Interviewer: The target is an SRPBCC domain-containing protein from Betaproteobacteria, possibly just one domain of it: MHQRITLNVGYDQPQEAWDAVMAAYRAMPGWIESDDMPHWFGTESDERYVMASVEPSGIVLEGKMEAFEWEHWVADLCTRLSIVLGRPVGDAES

The starting binder is a nanobody: EVQLVESGGGLVQPGRSLTLSCAASGFISDSYAVGWYRQAPGKQRELVAAIYDRIILAIDSVRGRFTISRDNAKNSIYLQMNSLRPEDTALYYCARSQEGSLYPSAFRYWGQGTQVTVSS

Structure prediction before any mutation:
């Protein structure tokens, strides 16, 4: 099942905020250490993965995952990001 | 002082690919954001893609088709453009920031641009 969410973390963050975002990414379950953009659980060729990028409106998370697992994983990330950024982080469209 | 020189533009048919290159005369590293902007005739210059560390920014119209990368050892920045469309026609600019910010205003160093024209 294809999944996508945009978080309300715009591209206009200072360097220290991006460094904190990367630290939160590395702490999430399924993290894959590589030189590529952030990925968890697998890559785009797999049946289960998450990847992160940025568009002007916010951080984009997308991948393939069962809906219940996706909702929990995203909620966990939003909690971590809220703590490290010092403000509520969630779905940019809500 | 940083100078940026773009290359690799040209005239291509829709659906084809191009790789843009940007040679930097100054130091580049993971500590600076680098990016590609484009300006179509009669339009404002717009972000296409940018990178800081592992954070990759791309506008929605190019996501999945364009890939930004950099080679710090060669002081080079690349934009791989696949599945090109006529609306991708523009003058493409390479840019580098003085910091790890992705703001348009953080990009202080700009090339003169390379033309990409997608037409049958």
């Amino acid at each position: 099942m294809h999944q996508r969410i945009t978080l309300n973390v715009g591209y206009d963050q200072p360097q220290e905020a991006w460094d904190a975002v990367m630290a939160a990414y590395r702490a999430m379950p399924g993290w894959i250490e590589s030189d590529d953009m952030p990925h968890w659980f697998g890559t785009e060729s797999d049946e289960r993965y998450v990847m992160a990028s940025v568009e002007p409106s916010g951080i984009v998370l997308e991948g393939k995952m069962e809906a219940f697992e996706w909702e929990h994983w995203v909620a966990d990330l939003c909690t971590r990001l809220s703590i490290v950024l010092g403000r509520p982080v969630g779905d940019a469209e809500s | 002082e940083v100078q940026l020189v773009e290359s690799g533009g040209g005239l291509v048919q829709p659906g084809r690919s191009l790789t843009l290159s940007c040679a930097a005369s100054g130091f580049i590293s993971d500590s600076y954001a680098v990016g590609w902007y484009r300006q179509a005739p009669g339009k404002q210059r717009e972000l296409v893609a940018a990178i800081y560390d592992r954070i990759i920014l791309a506008i929605d119209s190019v996501r999945g088709r364009f890939t930004i990368s950099r080679d710090n050892a060669k002081n080079s920045i690349y934009l791989q453009m696949n599945s090109l469309r006529p609306e991708d026609t523009a003058l493409y600019y390479c840019a580098r920031s003085q910091e790890g910010s992705l703001y348009p205003s953080a990009f202080r160093y700009w090339g003169q641009g390379t033309q990409v024209t997608v037409s049958s």

Where do they meet?

Designer: Numbering each chain sequentially, binder CDR2 lies against target helix residues Q15, W18, D19 and M22, reaches the loop around D35, and pairs with the strand at V54. CDR3 meets target D12, Q15 and W18. All structures here are predicted, and each outcome is calculated from their interfaces, not measured.

Interviewer: What does the binder mutant L102→G/Y103→W do?

Designer: L102 rests on target W18, while Y103 contacts target D12 and hydrogen-bonds to its backbone. The mutant ranks far lower, with no reliable pose. Stripping the leucine from W18 may be costly, though the bulkier tryptophan could also contribute.

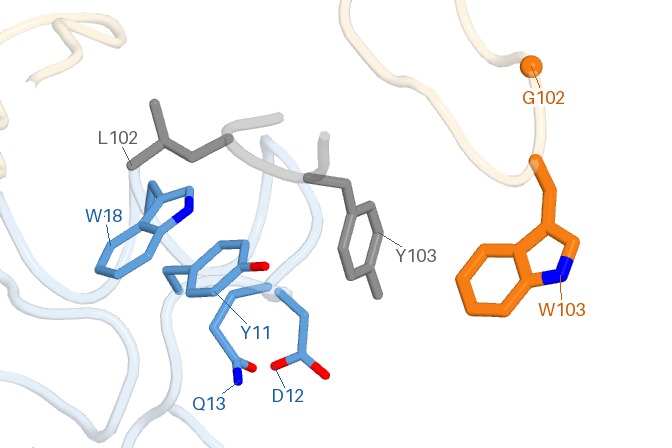
L102→G/Y103→W overlaid on the starting pose, with old side chains gray, new ones orange, and target residues, including D12 and W18, blue. Dashes in these pictures mark polar contacts in a single prediction; the text goes by what most predictions agree on, which may be fewer bonds.

Interviewer: And I56→W/E99→F?

Designer: I56 touches target M37 and shares a backbone hydrogen bond with target V54; E99 grazes target Q15. The calculation strongly disfavors the pair. No dependable placement emerges, perhaps because one or both aromatics lack room.

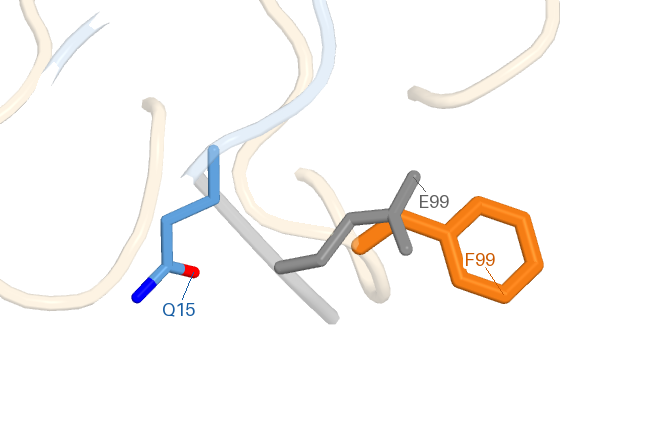
E99→F beside target Q15, overlaid on the starting pose.

Interviewer: What about I55→G/S101→N?

Designer: I55 sits against target W18 and M22, and S101 brushes target Q13. The modelled interaction gets much weaker, and the pose is uncertain. Glycine would leave that hydrophobic patch uncovered, a plausible cause.

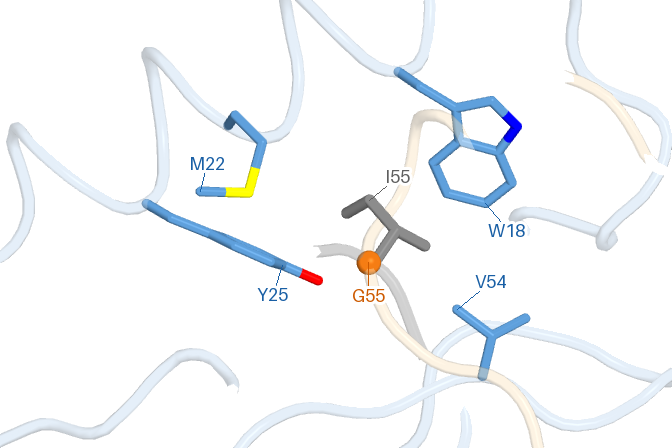
I55→G overlaid on the starting pose, near target W18, M22, Y25 and V54.

Interviewer: Suppose it is I55→A/Y103→H?

Designer: These residues cover target W18 and M22, and target D12, respectively. This mutant also ranks far below the start, without a convincing pose. Alanine may be too short for the patch, but its effect cannot be separated from histidine's.

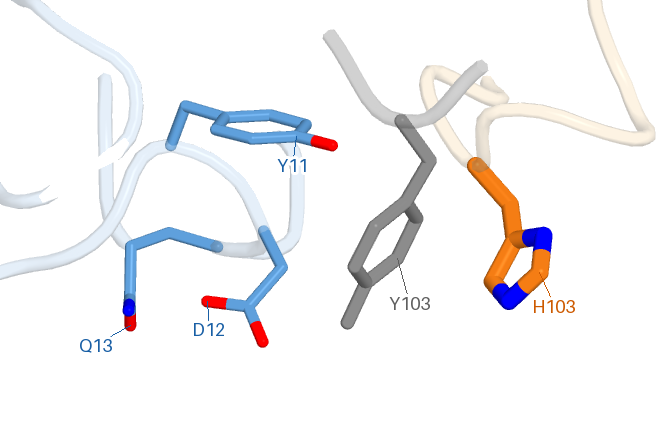
Y103→H overlaid on the starting pose, near target Y11, D12 and Q13.

Interviewer: How does S101→M/L102→I fare?

Designer: S101 lightly touches target Q13, and L102 leans on target W18. The pair is heavily disfavored, and its contacts cannot be read reliably. A long methionine, or isoleucine's branching near the backbone, might distort the loop.

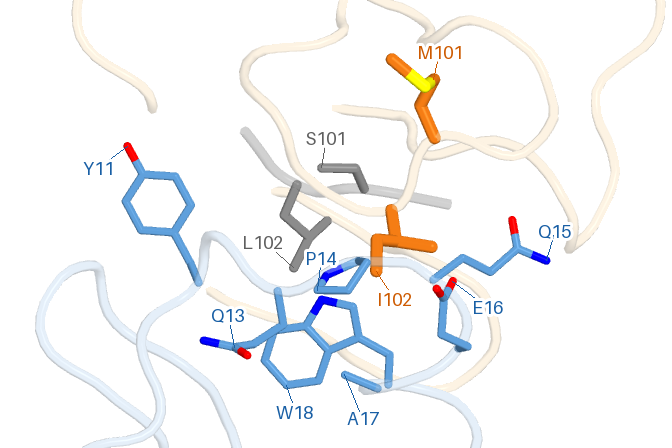
S101→M/L102→I overlaid on the starting pose, beside target Y11 and Q13 through W18.

Interviewer: And D53→L/I56→L?

Designer: D53 skims target M22; I56 meets target M37 and the V54 backbone. The modelled interaction weakens sharply, so the start remains the current lead. With no trustworthy pose, the lost charge and the altered branching are both possible causes.

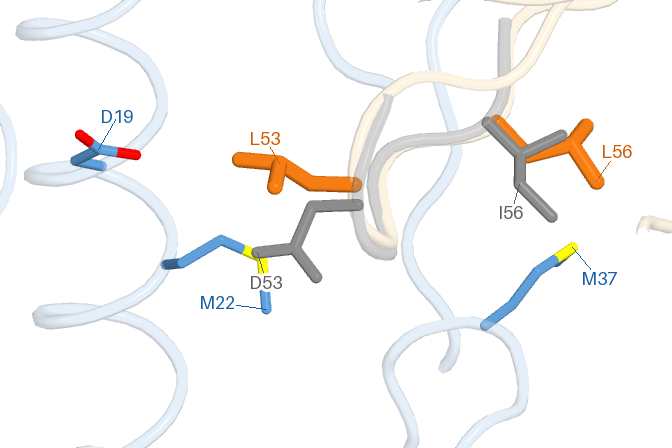
D53→L/I56→L with target D19, M22 and M37.

Interviewer: What happens with A58→Y/Q98→E?

Designer: A58 pairs its backbone with target V54, while Q98 has no consistent target contact. This mutant ranks far higher and becomes the current lead. Y58 keeps the backbone bond, and E98 still lacks a steady partner. Elsewhere, binder Y52 gains packing against target D19, and binder Y103 against target Y11. The pair may help the loops settle, but the replaced residues' own contacts do not explain the gain.

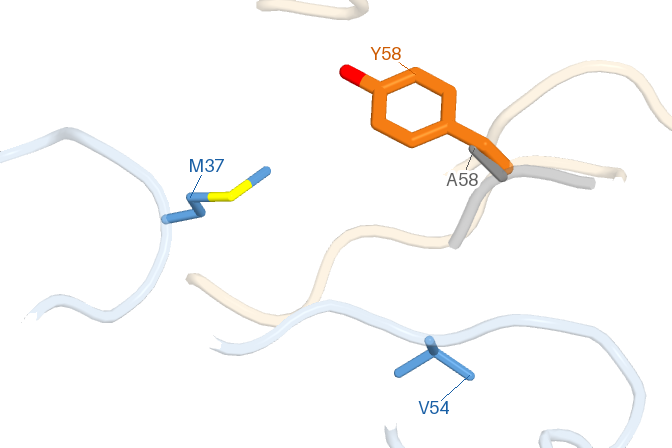
A58→Y with target M37 and V54.

Interviewer: From there, what does S97→A/Y103→G do?

Designer: S97 makes no lasting target contact, and Y103 now lies on target Y11 and D12. The calculation favors the mutant, so both replacements carry forward. G103 only grazes those residues, and A97 remains without a partner. Binder S101 gains a hydrogen bond to the target Q13 backbone, while binder D53 loses a salt bridge to target R26. Glycine's flexibility may let CDR3 fit better, though A97 could contribute.

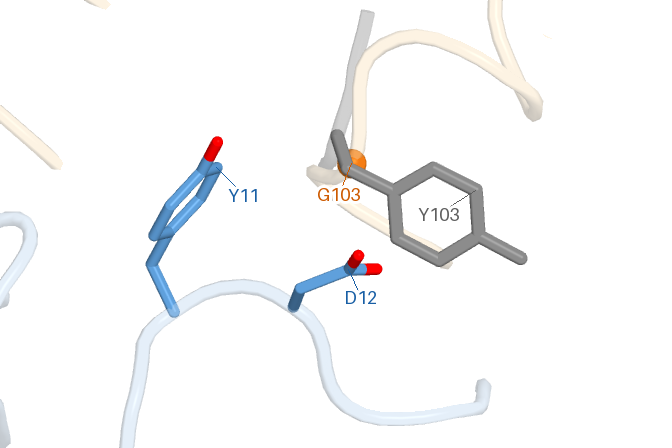
Y103→G with target Y11 and D12.

Interviewer: What about S101→T/L102→F?

Designer: S101 holds that bond to target Q13, and L102 contacts target W18. The mutant falls far below the current lead. F102 reaches target Y11 as well as W18, but T101 loses its contact. Hydrogen bonds from binder Y52 to target D19 and binder G100 to target Q15 also disappear. The added bulk seems to buy packing at the expense of polar contacts.

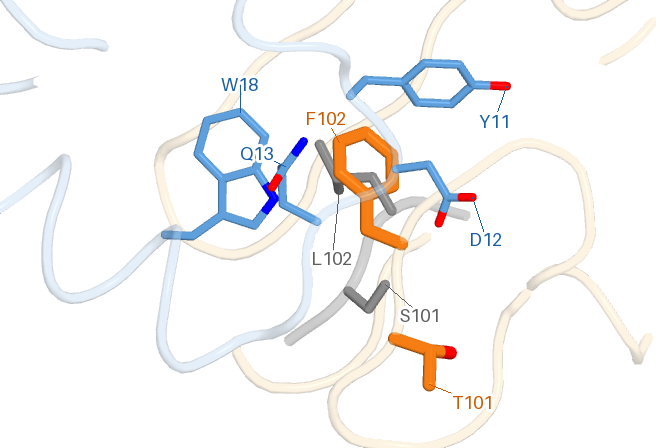
S101→T/L102→F with target Y11, D12, Q13 and W18.

Interviewer: And Y58→K/G103→D?

Designer: Y58 bonds to the target V54 backbone, and G103 skims target Y11 and D12. The modelled interaction gets far weaker. Those contacts persist, but binder L47 leaves target Y11 and binder S101 loses its bond to target Q13. Binder R63 trades a hydrogen bond to target V54 for a salt bridge with target E62. Aspartate near target D12 may be repelled, and losing the tyrosine could matter too.

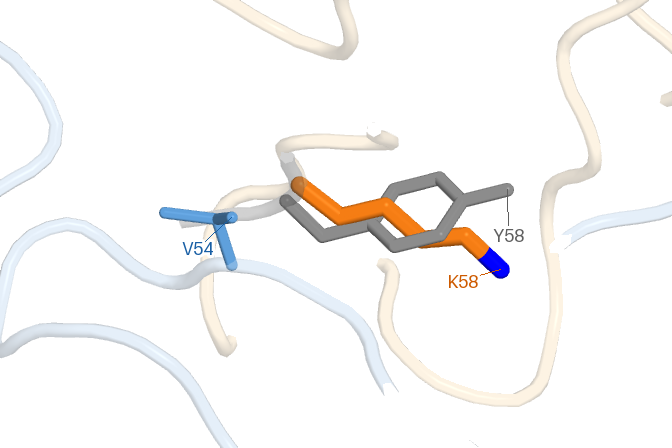
Y58→K with target V54.

Interviewer: How does L57→F/G100→S compare?

Designer: L57 nestles against target Y11 and V54, and the G100 backbone hydrogen-bonds to target Q15. The pair is strongly disfavored. Yet F57 adds contact with target E55 and P56, and S100 both bonds to and rests on Q15. The contacts do not explain the drop.

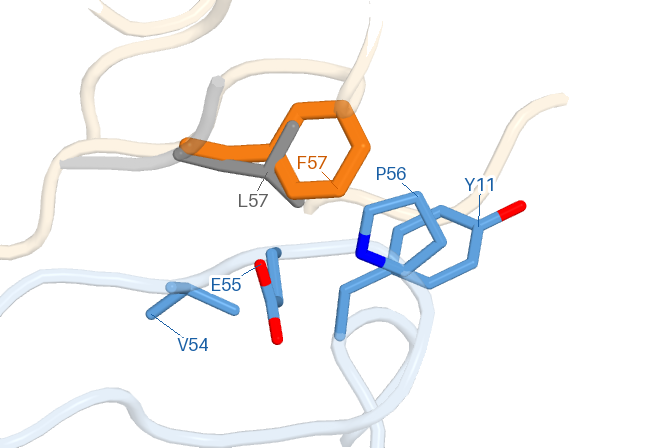
L57→F with target Y11, V54, E55 and P56.

Interviewer: What does R54→H/P104→I give?

Designer: R54 lies against target M22, W31, D35 and P38. Although close to the positive target R26, it forms a salt bridge with target E33 and hydrogen-bonds to the backbone of target S34 and D36. P104 touches target Y11. The mutant ranks much lower and has no credible pose. Histidine probably cannot span arginine's network, and removing proline may loosen CDR3.

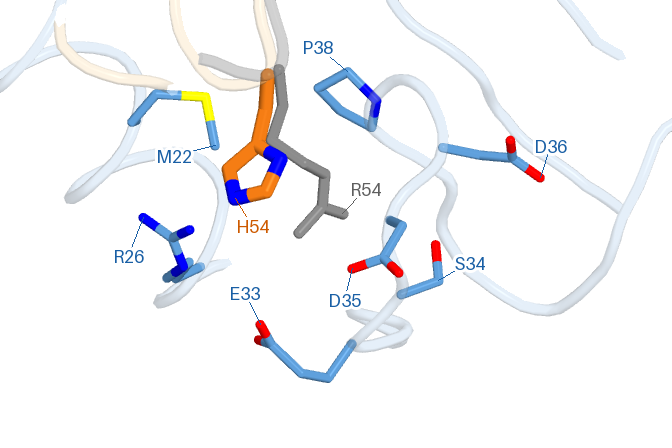
R54→H overlaid on the current lead's pose, near target M22, R26, E33 through D36, and P38.

Interviewer: And R54→V/G100→Y?

Designer: R54 has that same network, and G100 its backbone bond to target Q15. Again the modelled interaction weakens greatly, leaving the placement uncertain. Valine offers neither charge nor side-chain hydrogen bonds to the acidic loop, and tyrosine may not fit where glycine does.

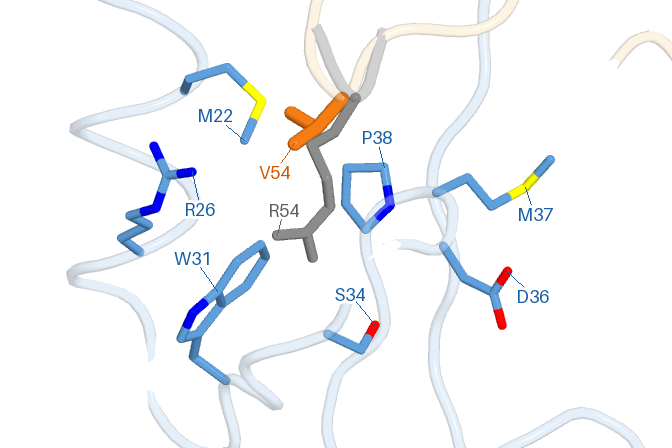
R54→V overlaid on the current lead's pose, near target M22, W31, S34, D36 and P38.

Interviewer: What about I55→L/L57→I?

Designer: I55 covers target W18 and M22; L57 covers target Y11 and V54. The calculation heavily disfavors the exchange and yields no reliable pose. Since size and hydrophobicity hardly change, shape probably matters at one or both positions.

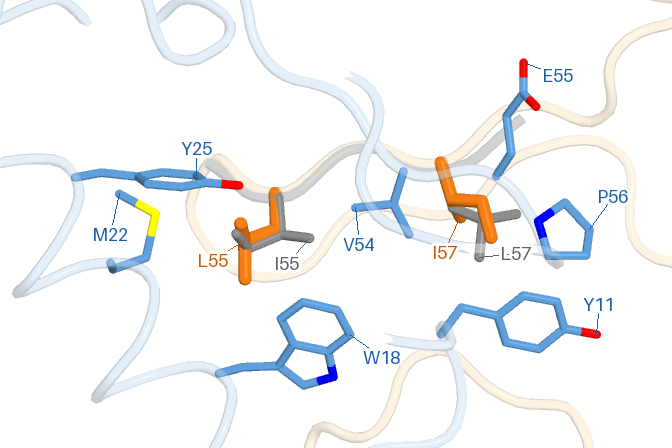
I55→L/L57→I with target Y11, W18, M22 and V54.

Interviewer: How does I59→A/G103→L fare?

Designer: I59 just brushes target P56, as G103 does target Y11 and D12. The mutant ranks lower, leaving the current lead unchanged. A59 still grazes P56, and L103 presses on D12. However, binder L47 loses target Y11 and binder S101 loses target Q13, as in the mutant containing D103. That suggests a side chain at 103 shifts the loop.

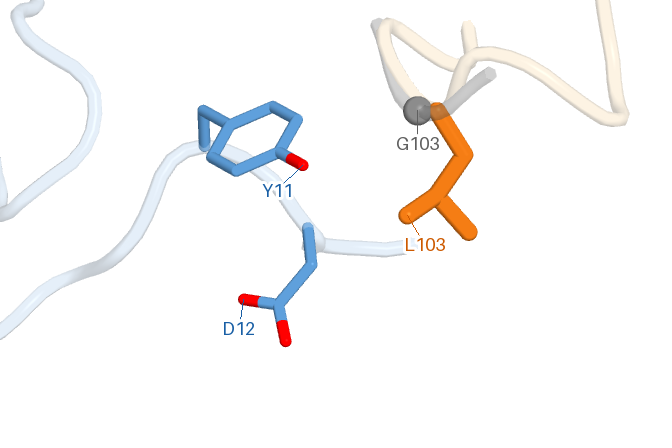
G103→L with target Y11 and D12.

Interviewer: And I56→V/E99→D?

Designer: I56 contacts target M37 and the V54 backbone, while E99 scarcely reaches target Q15. The modelled interaction gets stronger, making this the current lead. V56 keeps both contacts, D99 settles against Q15, and binder S101 moves its hydrogen bond from the backbone of target Q13 to that of Q15. Binder L57 also picks up target E55. The shorter side chains may allow a closer fit, though neither can be credited alone.

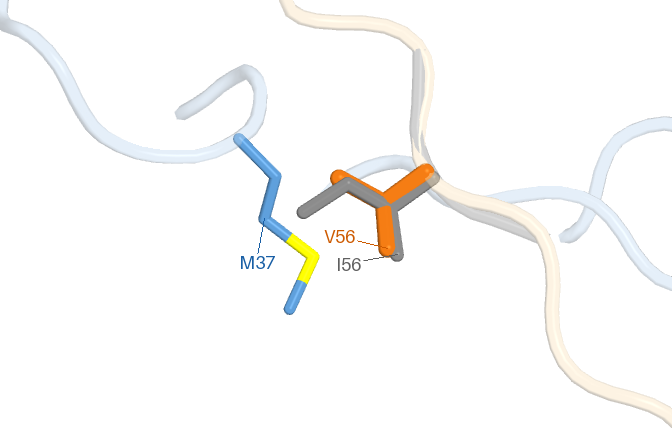
I56→V with target M37.

Interviewer: Which design ranks highest overall?

Designer: The one carrying I56→V/A58→Y/S97→A/Q98→E/E99→D/Y103→G, which ranks far above the start and has a confidently predicted interface: EVQLVESGGGLVQPGRSLTLSCAASGFISDSYAVGWYRQAPGKQRELVAAIYDRIVLYIDSVRGRFTISRDNAKNSIYLQMNSLRPEDTALYYCARAEDGSLGPSAFRYWGQGTQVTVSS

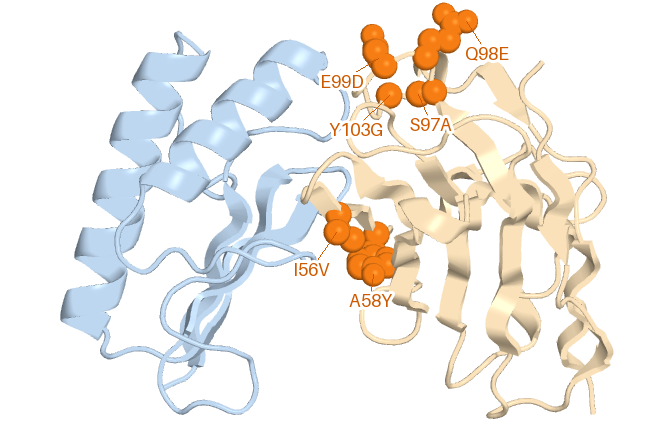
The whole final complex, with the target pale blue, the binder pale orange, and side chains that differ from the start as orange spheres.

Interviewer: So what does this target want from a binder?

Designer: The predictions favor a closely fitted CDR2. That means Y52 hydrogen-bonding to target D19, a long, positive R54 at the acidic loop, I55 on target W18 and M22, and L57 on target Y11 and V54. Binder positions 56 and 58 pair with the target V54 backbone, with valine and tyrosine in the best-ranked design.

In CDR3, they favor small residues around target Q15, namely D99, G100 and S101, followed by L102 on target W18, glycine at 103 and P104 on target Y11.

They disfavor mutants that shorten binder R54 or I55, reshape L57 or L102, or add bulk at 56, 100, 101 or 103, even when new contacts appear. Because the replacements come in pairs, each single-position preference remains an inference.